The target is an HTH araC/xylS-type domain-containing protein from Cytophagales.

Target sequence: MVILKAILRVFLLKLIKVKEQEFTNHDIHQKRVFDFFTLLESNYIQIRNTDFYAGKLGLSSKRLNQILKDKLDKTGMQLIHDRIILEAKRLIIHSDYTIKEISFQLGFSDRPYFSRFFKKQTGQTPEQFQKQSQSHRLQKLNTLSDDSTL

Starting minibinder: SSGAEELREALIRVLRAVVEKAIRTGDLAGIIEETRDIFDLAIEAYYTGDFSDEEKMVLIEFIIALAALRKLLKALDEARRRRQ

Co-folded model of the target and the binder:
């Protein structure tokens, strides 16, 4: 316990000290992470392999994955999958599109594959997530209605 | 600049609060899970928030710092379990 607390306190002091000195030695790899996120936002529907993103950044796929794993503990493929799932969830919550239409908009040519992918990444099918989201919307509407009566 | 600085200060306060909670409680496993949720929220904020490029860079700094903290917490939790 004592050693654990000491290590955590050293980490906190280093974090504060870096802020005060600014990030004067901005890691080139921090910039690479930012540039990867920017590229991903523009391309993730059409391009789902790390070779493209690495090439645009002047890196091999192996090197890009090393940087992302070192900085984020995630591979390029994991980050691509995360972005697709984020958009899938957004479309399910905020649109009137069917699961089939959403899979097509996200570039899946086969809805059963999209459903398996979504379940692998989230633990539930898109249809299950949609039903939860519909229940959540009903609760939200009831809450807003209660607030308006006051 | 002013918005980015305010965001940086707020996110450093989040990191400080997480570390202090880990020290106070010793619940490393609970903090590891909480930091996963914070990491996911930060990624979502990066993509869906209305942030400037400067603020987006601050979010990337935070995401990287949070990943480093999670590595440390996992290593400490593993080491503690081996000593028991």
């Amino acid at each position: 316990m004592v050693i654990l607390k000491a290590i955590l306190r050293v980490f906190l002091l280093k974090l504060i000290k870096v802020k005060e000195q600014e990030f004067t030695n901005h890691d080139i790899h921090q910039k690479r992470v930012f540039d990867f996120f920017t590229l991903l936002e523009s391309n993730y529907i059409q391009i789902r392999n790390t070779d493209f993103y690495a090439g645009k950044l002047g890196l091999s796929s192996k090197r890009l994955n090393q940087i992302l794993k070192d900085k984020l503990d995630k591979t390029g493929m994991q980050l691509i999958h995360d972005r697709i799932i984020l958009e899938a969830k957004r479309l399910i919550i905020h649109s009137d599109y069917t699961i089939k239409e959403i899979s097509f908009q996200l570039g899946f040519s086969d809805r059963p594959y999209f459903s398996r992918f979504f379940k692998k990444q989230t633990g539930q099918t898109p249809e299950q997530f949609q039903k939860q989201s519909q229940s959540h919307r009903l609760q939200k509407l009831n809450t807003l209605s209660d607030d308006s009566t006051l | 600049s002013s918005g980015a600085e305010e965001l940086r200060e707020a996110l450093i306060r989040v990191l400080r609060a997480v570390v202090e909670k880990a020290i106070r409680t010793g619940d490393l496993a609970g903090i590891i899970e909480e930091t996963r949720d914070i990491f996911d929220l930060a990624i979502e904020a990066y993509y869906t928030g209305d942030f400037s490029d400067e603020e987006k860079m601050v979010l990337i700094e935070f995401i990287i710092a949070l990943a480093a903290l999670r590595k440390l917490l996992k290593a400490l939790d593993e080491a503690r379990r081996r000593r028991q």

All structures and outcomes here are computed predictions, not measurements.

## Variant 1

The binder's mutations are Glu20 to Ser, Phe39 to Tyr and Tyr47 to Asp. Glu20 grazes target Leu12, Phe39 meets target Lys74, and Tyr47 lies against target Phe37, Glu41, Arg83 and Leu86.

The variant ranks far lower than the starting design, which remains the baseline. No reliable pose emerges. Replacing a broadly packed ring with a short, charged side chain is the likeliest cause.

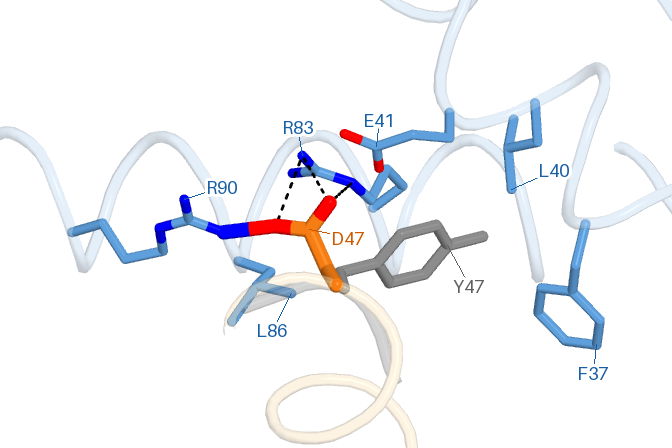
Tyr47 to Asp, with the old side chain gray, the new orange, and target residues including Phe37, Arg83 and Leu86 blue. Each close-up shows one of several predicted models, with close polar atoms joined by dashes; the text follows the consensus of the predictions, so the two can differ.

## Variant 2

Glu61 to Arg changes a hydrogen-bond partner of target Gln30. Ile63 to Leu alters a faint contact with target Leu72, and Leu72 to Gln replaces a binder residue touching target Ile7 and Phe11.

This ranks higher and becomes the baseline. Arg61 keeps the Gln30 bond and reaches the backbone of target Phe23, Leu63 meets target Phe37, and Gln72 retains Phe11. The added contacts may help, but no mutation is tested alone.

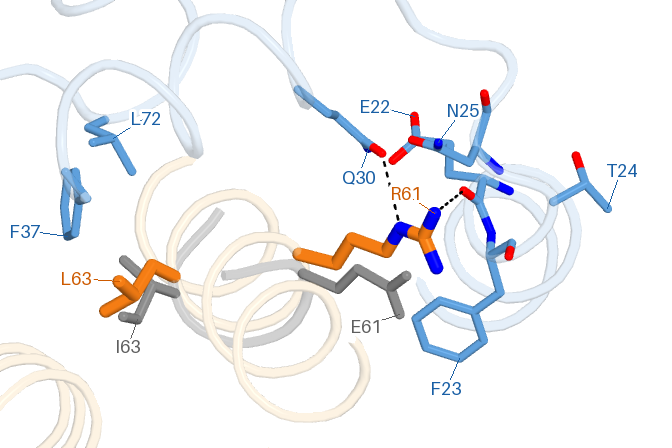
Glu61 to Arg and Ile63 to Leu, with target Phe23, Gln30, Phe37 and Leu72.

## Variant 3

The mutations are Arg16 to Glu, Tyr46 to Phe and Ala67 to Lys, at positions touching target Leu12, Phe37 and Leu72, respectively.

The ranking is about level, so the baseline stays. Glu16 adds target Ile16, Phe46 adds target Phe34, and Lys67 hydrogen-bonds to the backbone of target Asp70. Extra contacts need not improve a design.

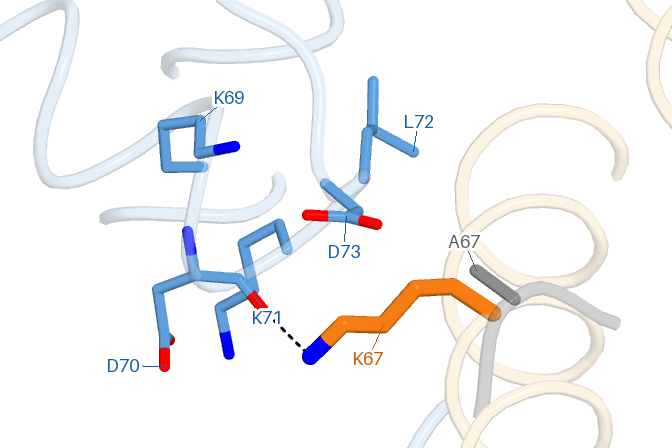
Ala67 to Lys, with target Asp70, Lys71, Leu72 and Asp73.

## Variant 4

Ala22 to Asn, Glu44 to Leu and Ile60 to Leu come next. Ala22 brushes target Leu8, Glu44 rests on target Leu86, and Ile60 sits against target Val33, Phe34 and Phe37.

This variant ranks worse and is dropped. Asn22 has no lasting contact, Leu44 keeps Leu86, and Leu60 loses Phe37. Isoleucine's branching may fit this hydrophobic patch better than leucine's.

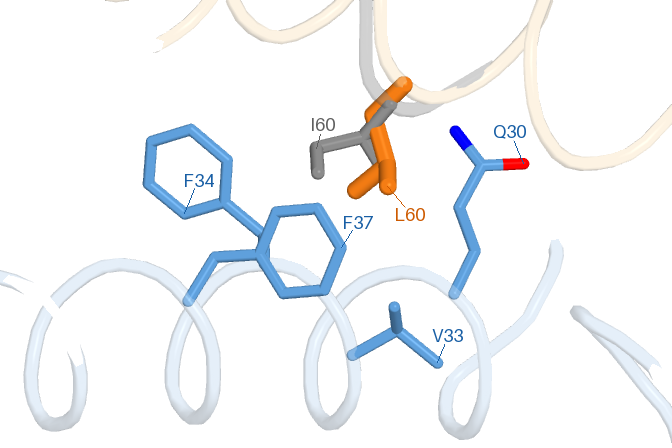
Ile60 to Leu, with target Val33, Phe34 and Phe37.

## Variant 5

Glu44 to Met and Ile60 to Arg revisit those contacts with target Leu86 and the Phe37 patch. Leu76 to Glu replaces a residue touching target Leu4, Ile7 and Leu8.

The result ranks far lower, with no dependable pose, and is discarded. Charges at 60 and 76 would face hydrophobic surfaces, which probably cannot repay the cost of stripping away their water.

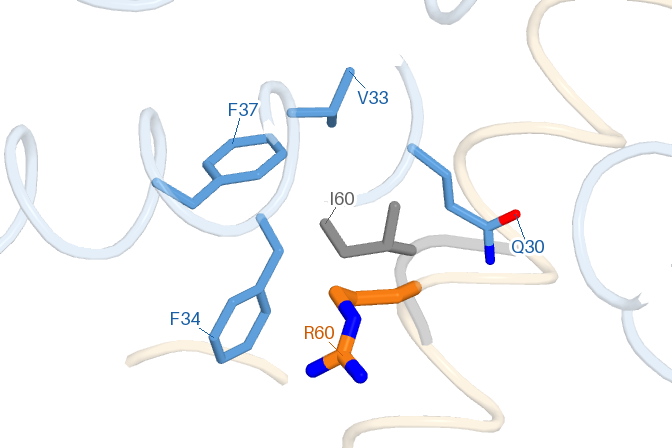
Ile60 to Arg, with target Val33, Phe34 and Phe37.

## Variant 6

Arg16 to Leu and Thr48 to Lys change residues touching target Leu12 and Arg90, respectively. Ala68 to Ile enlarges one without a stable contact.

The baseline holds, as this ranks worse. Leu16 keeps Leu12 and Ile68 reaches target Phe11, but Lys48 only skims Arg90. Repulsion between those positive charges may contribute.

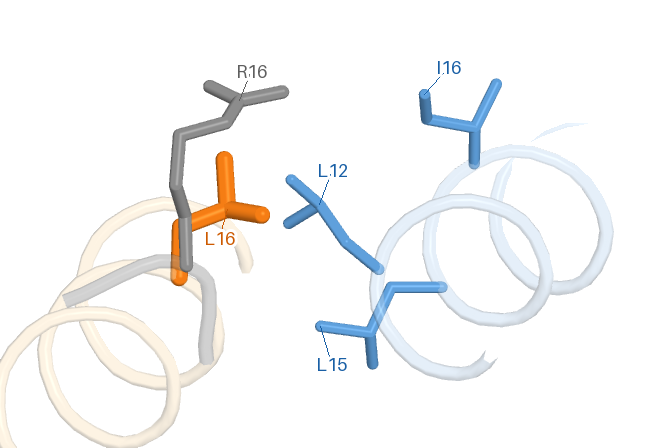
Arg16 to Leu, with target Leu12, Leu15 and Ile16.

## Variant 7

Ile23 to Glu changes a contact with target Lys5 and Leu8. Tyr47 to Phe removes the hydroxyl from the ring on target Phe37, Glu41, Arg83 and Leu86, while Ala68 to Ser adds one at a position lacking steady contact.

The variant ranks better, and all three mutations enter the baseline. Glu23 only grazes its partners, Phe47 trades Leu86 for target Leu40, and Ser68 hydrogen-bonds to target Lys14. Binder Glu5 also gains a salt bridge to target Lys19. Phenylalanine may suit the partly hydrophobic site, though its share of the gain is unknown.

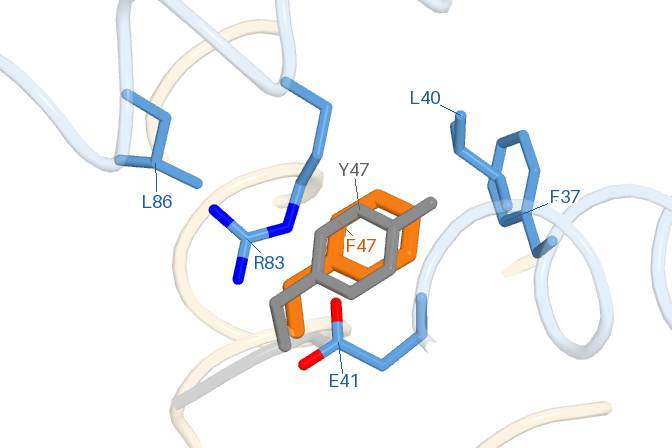
Tyr47 to Phe, with target Phe37, Leu40, Glu41, Arg83 and Leu86.

## Variant 8

The mutations are Glu5 to Asp, Ile64 to Ser and Leu69 to His. Glu5 pairs with target Lys19, Ile64 touches target Gln30 and Lys71, and Leu69 meets target Phe11.

With the ranking essentially unchanged, none is kept. Asp5 loses the salt bridge, Ser64 hydrogen-bonds to the Lys71 backbone, and His69 still touches Phe11. Gains and losses may cancel.

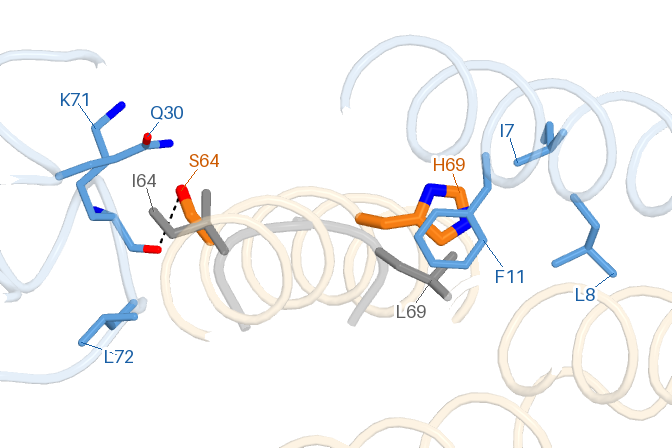
Ile64 to Ser and Leu69 to His, with target Phe11, Gln30 and Lys71.

## Variant 9

Phe39 to Trp, Tyr46 to Asp and Leu76 to Trp are combined. Phe39 touches target Leu72, Tyr46 target Phe37, and Leu76 target Ile3, Leu4 and Ile7.

This ranks far worse and is set aside. The pose shifts: Trp39 adds target Lys74, Asp46 loses steady contact, and Trp76 keeps only Ile7. Losing the ring at 46 and crowding position 76 are both plausible causes.

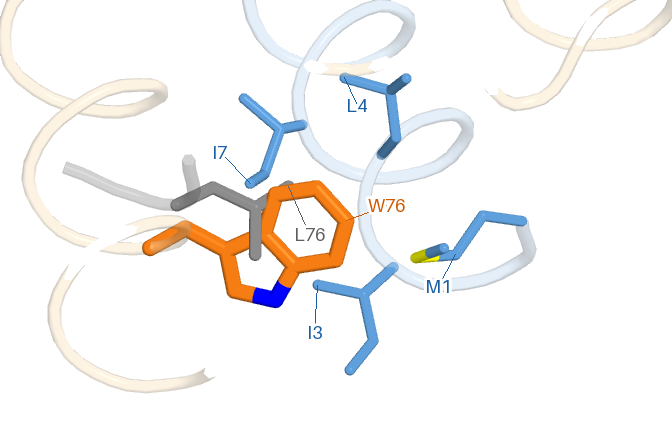
Leu76 to Trp, with target Ile3, Leu4 and Ile7.

## Variant 10

Leu15 to Phe enlarges a residue on target Phe11 and Leu15. Arg61 to Glu and Ser68 to Ala replace hydrogen-bond partners of target Gln30 and Lys14, respectively.

It ranks alongside the baseline, which stays. Phe15 spreads onto target Leu8 and Leu12, while both hydrogen bonds vanish. Either the bonds matter little or the wider packing compensates.

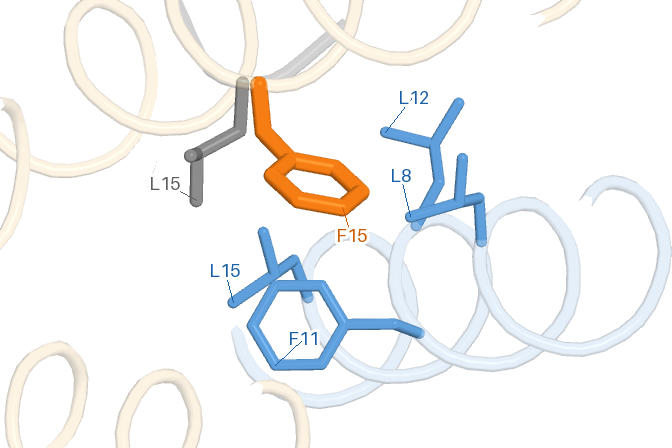
Leu15 to Phe, with target Leu8, Phe11, Leu12 and Leu15.

## Variant 11

Leu15 to Phe, at the contact with target Phe11 and Leu15, now joins Glu23 to Lys and Leu28 to Ile. Glu23 brushes target Lys5 and Leu8, and Leu28 brushes target Leu4.

Again the ranking holds level and nothing carries forward. In a shifted pose, Phe15 meets target Lys19, Lys23 target Arg9, and Ile28 target Leu8. The binder's first helix seems to have more than one workable placement.

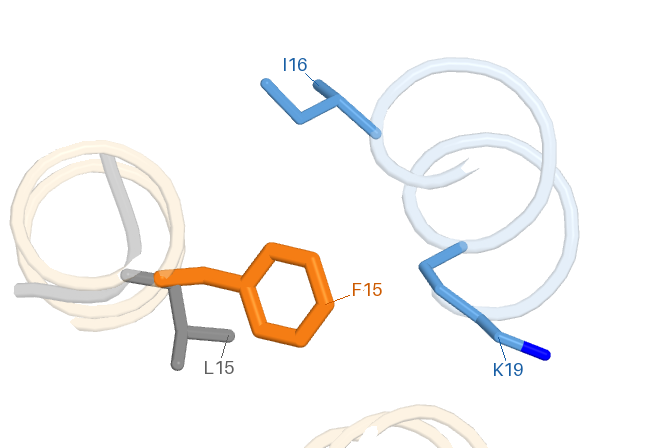
Leu15 to Phe, with the old binder overlaid on the new pose, beside target Ile16 and Lys19.

## Variant 12

Here the mutations are Glu23 to Val, Tyr46 to Trp and Met57 to Tyr. Glu23 skims target Lys5 and Leu8, Tyr46 touches target Phe37, and Met57 target Gln30 and Phe34.

The variant ranks about the same and is not adopted. The pose moves, with Val23 on target Arg9 and Leu12, Trp46 on target Phe34, Phe37 and Thr38, and Tyr57 on target Lys31 and Phe34. Position 46 appears to accept various aromatic rings.

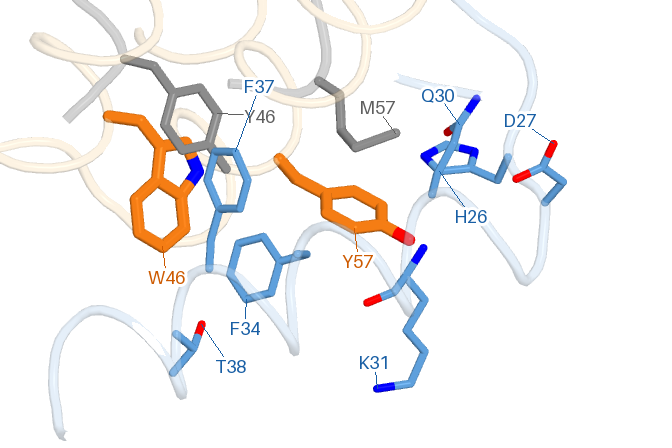
Met57 to Tyr and Tyr46 to Trp, with target Lys31, Phe34, Phe37 and Thr38.

## Variant 13

Glu5 to Asp shortens the partner of target Lys19. Lys71 to Gln changes a residue hydrogen-bonded to the backbone of target Lys69 and Asp70, and Leu76 to Met one on target Ile3, Leu4 and Ile7.

Neither ranking higher nor lower, this leaves the baseline intact. The salt bridge and backbone bonds disappear, suggesting they are dispensable. Met76 keeps Leu4 and Ile7, as befits a flexible hydrophobic chain.

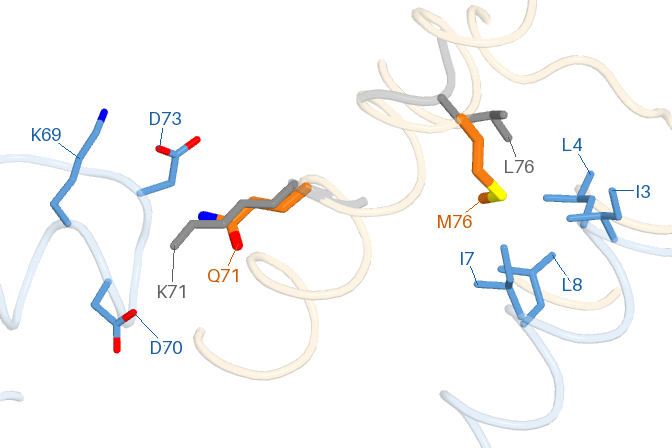
Leu76 to Met and Lys71 to Gln, with target Leu4, Ile7, Lys69 and Asp70.

## Variant 14

Ala45 to Lys accompanies Arg61 to Glu and Gln72 to Leu. Ala45 has no steady partner, Arg61 contacts target Val18 and Gln30, and Gln72 touches target Ile7.

The ranking barely moves, and the baseline stands. Lys45 finds no partner, Glu61 rests on target Phe23 and Gln30, and Leu72 adds target Phe11. Undoing these two earlier mutations has no evident cost here.

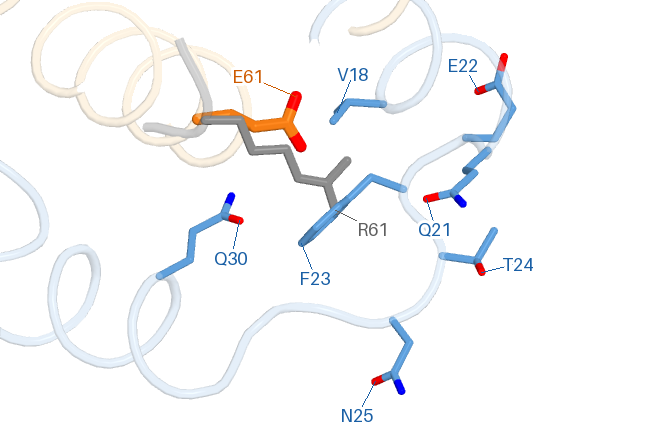
Arg61 to Glu, with target Val18, Phe23 and Gln30.

## Variant 15

Ile43 to Leu changes a contact with target Phe37. It comes with Arg61 to Glu, by target Val18 and Gln30, and Gln72 to Ile, by target Ile7.

This ranks on a par with the baseline and is not retained. Leu43 keeps Phe37 and adds target Asp82, Glu61 touches target Phe23, and Ile72 moves to target Phe11. Position 61 apparently tolerates either charge.

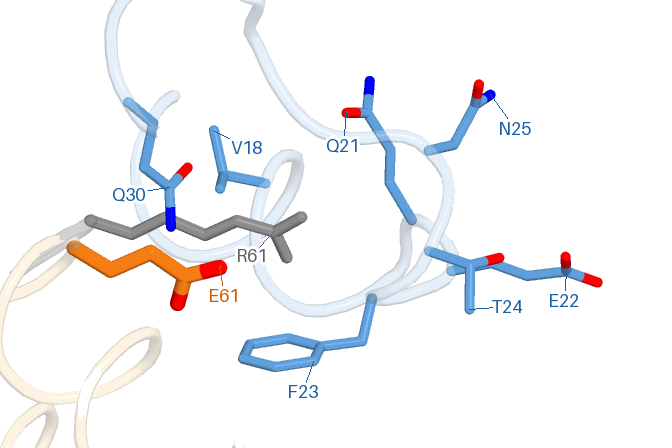
Arg61 to Glu, with target Val18, Phe23 and Gln30 nearby.

## Variant 16

Arg16 to Gln, Leu63 to Met and Leu66 to Lys all alter light contacts. Arg16 grazes target Leu12, Leu63 target Phe37, Lys71 and Leu72, and Leu66 target Phe11.

The variant ranks lower and is dropped. The pose shifts, Met63 settles on Phe37, and neither Gln16 nor Lys66 holds a contact. Binder Leu15 also loses target Phe11 and Leu15. Charge at 66 may disturb hydrophobic packing, but the contacts do not settle the cause.

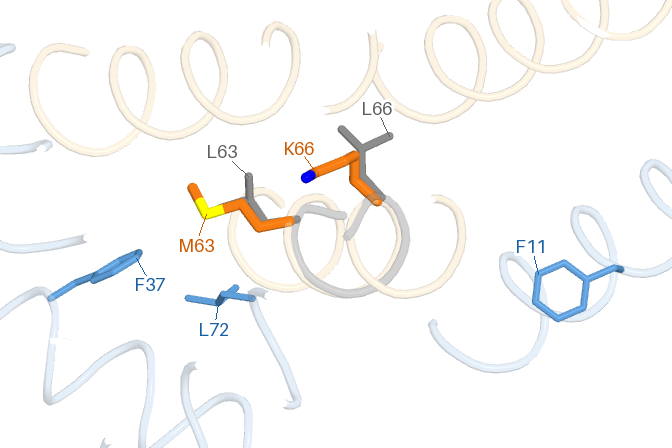
Leu63 to Met and Leu66 to Lys, with target Phe11, Phe37 and Leu72.

## The final design

The best design is variant 7, which ranks far higher than the start and has a confidently predicted interface. It carries Ile23 to Glu, Tyr47 to Phe, Glu61 to Arg, Ile63 to Leu, Ala68 to Ser and Leu72 to Gln.

Final sequence: SSGAEELREALIRVLRAVVEKAERTGDLAGIIEETRDIFDLAIEAYFTGDFSDEEKMVLIRFLIALASLRKQLKALDEARRRRQ

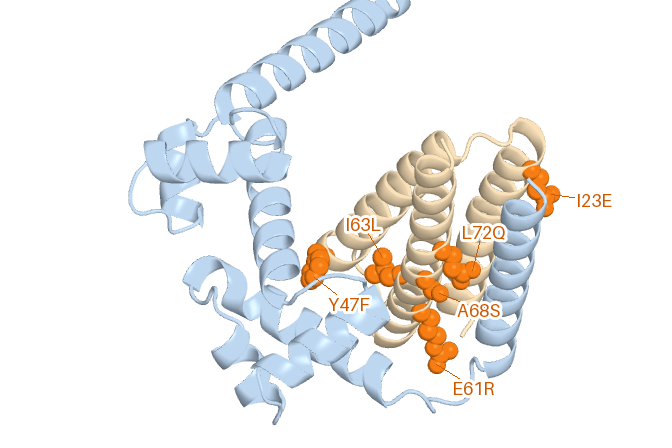
The final complex, with the target pale blue, the binder pale orange and mutated side chains as orange spheres.

## What the target wants

Because mutations come in groups, preferences at single positions are inferences. The predictions favor hydrophobic coverage of two target surfaces. Around target Phe34 and Phe37, they favor aromatic rings at binder positions 46 and 47, isoleucine at 60 and an aliphatic residue at 43. Along the target's helix from Ile3 to Leu15, they favor leucine or methionine at binder position 76 and leucine or phenylalanine at 15.

Polar contacts from binder positions 5, 61, 68 and 71 look negotiable, and positions 23 and 72 accept varied side chains.

The predictions disfavor variants with charge at binder positions 46, 47, 60 or 76, or with tryptophan at 76. Lysine at 48 or 66 and replacements for Phe39 or Glu44 also appear only in lower-ranking variants, although accompanying mutations may be responsible.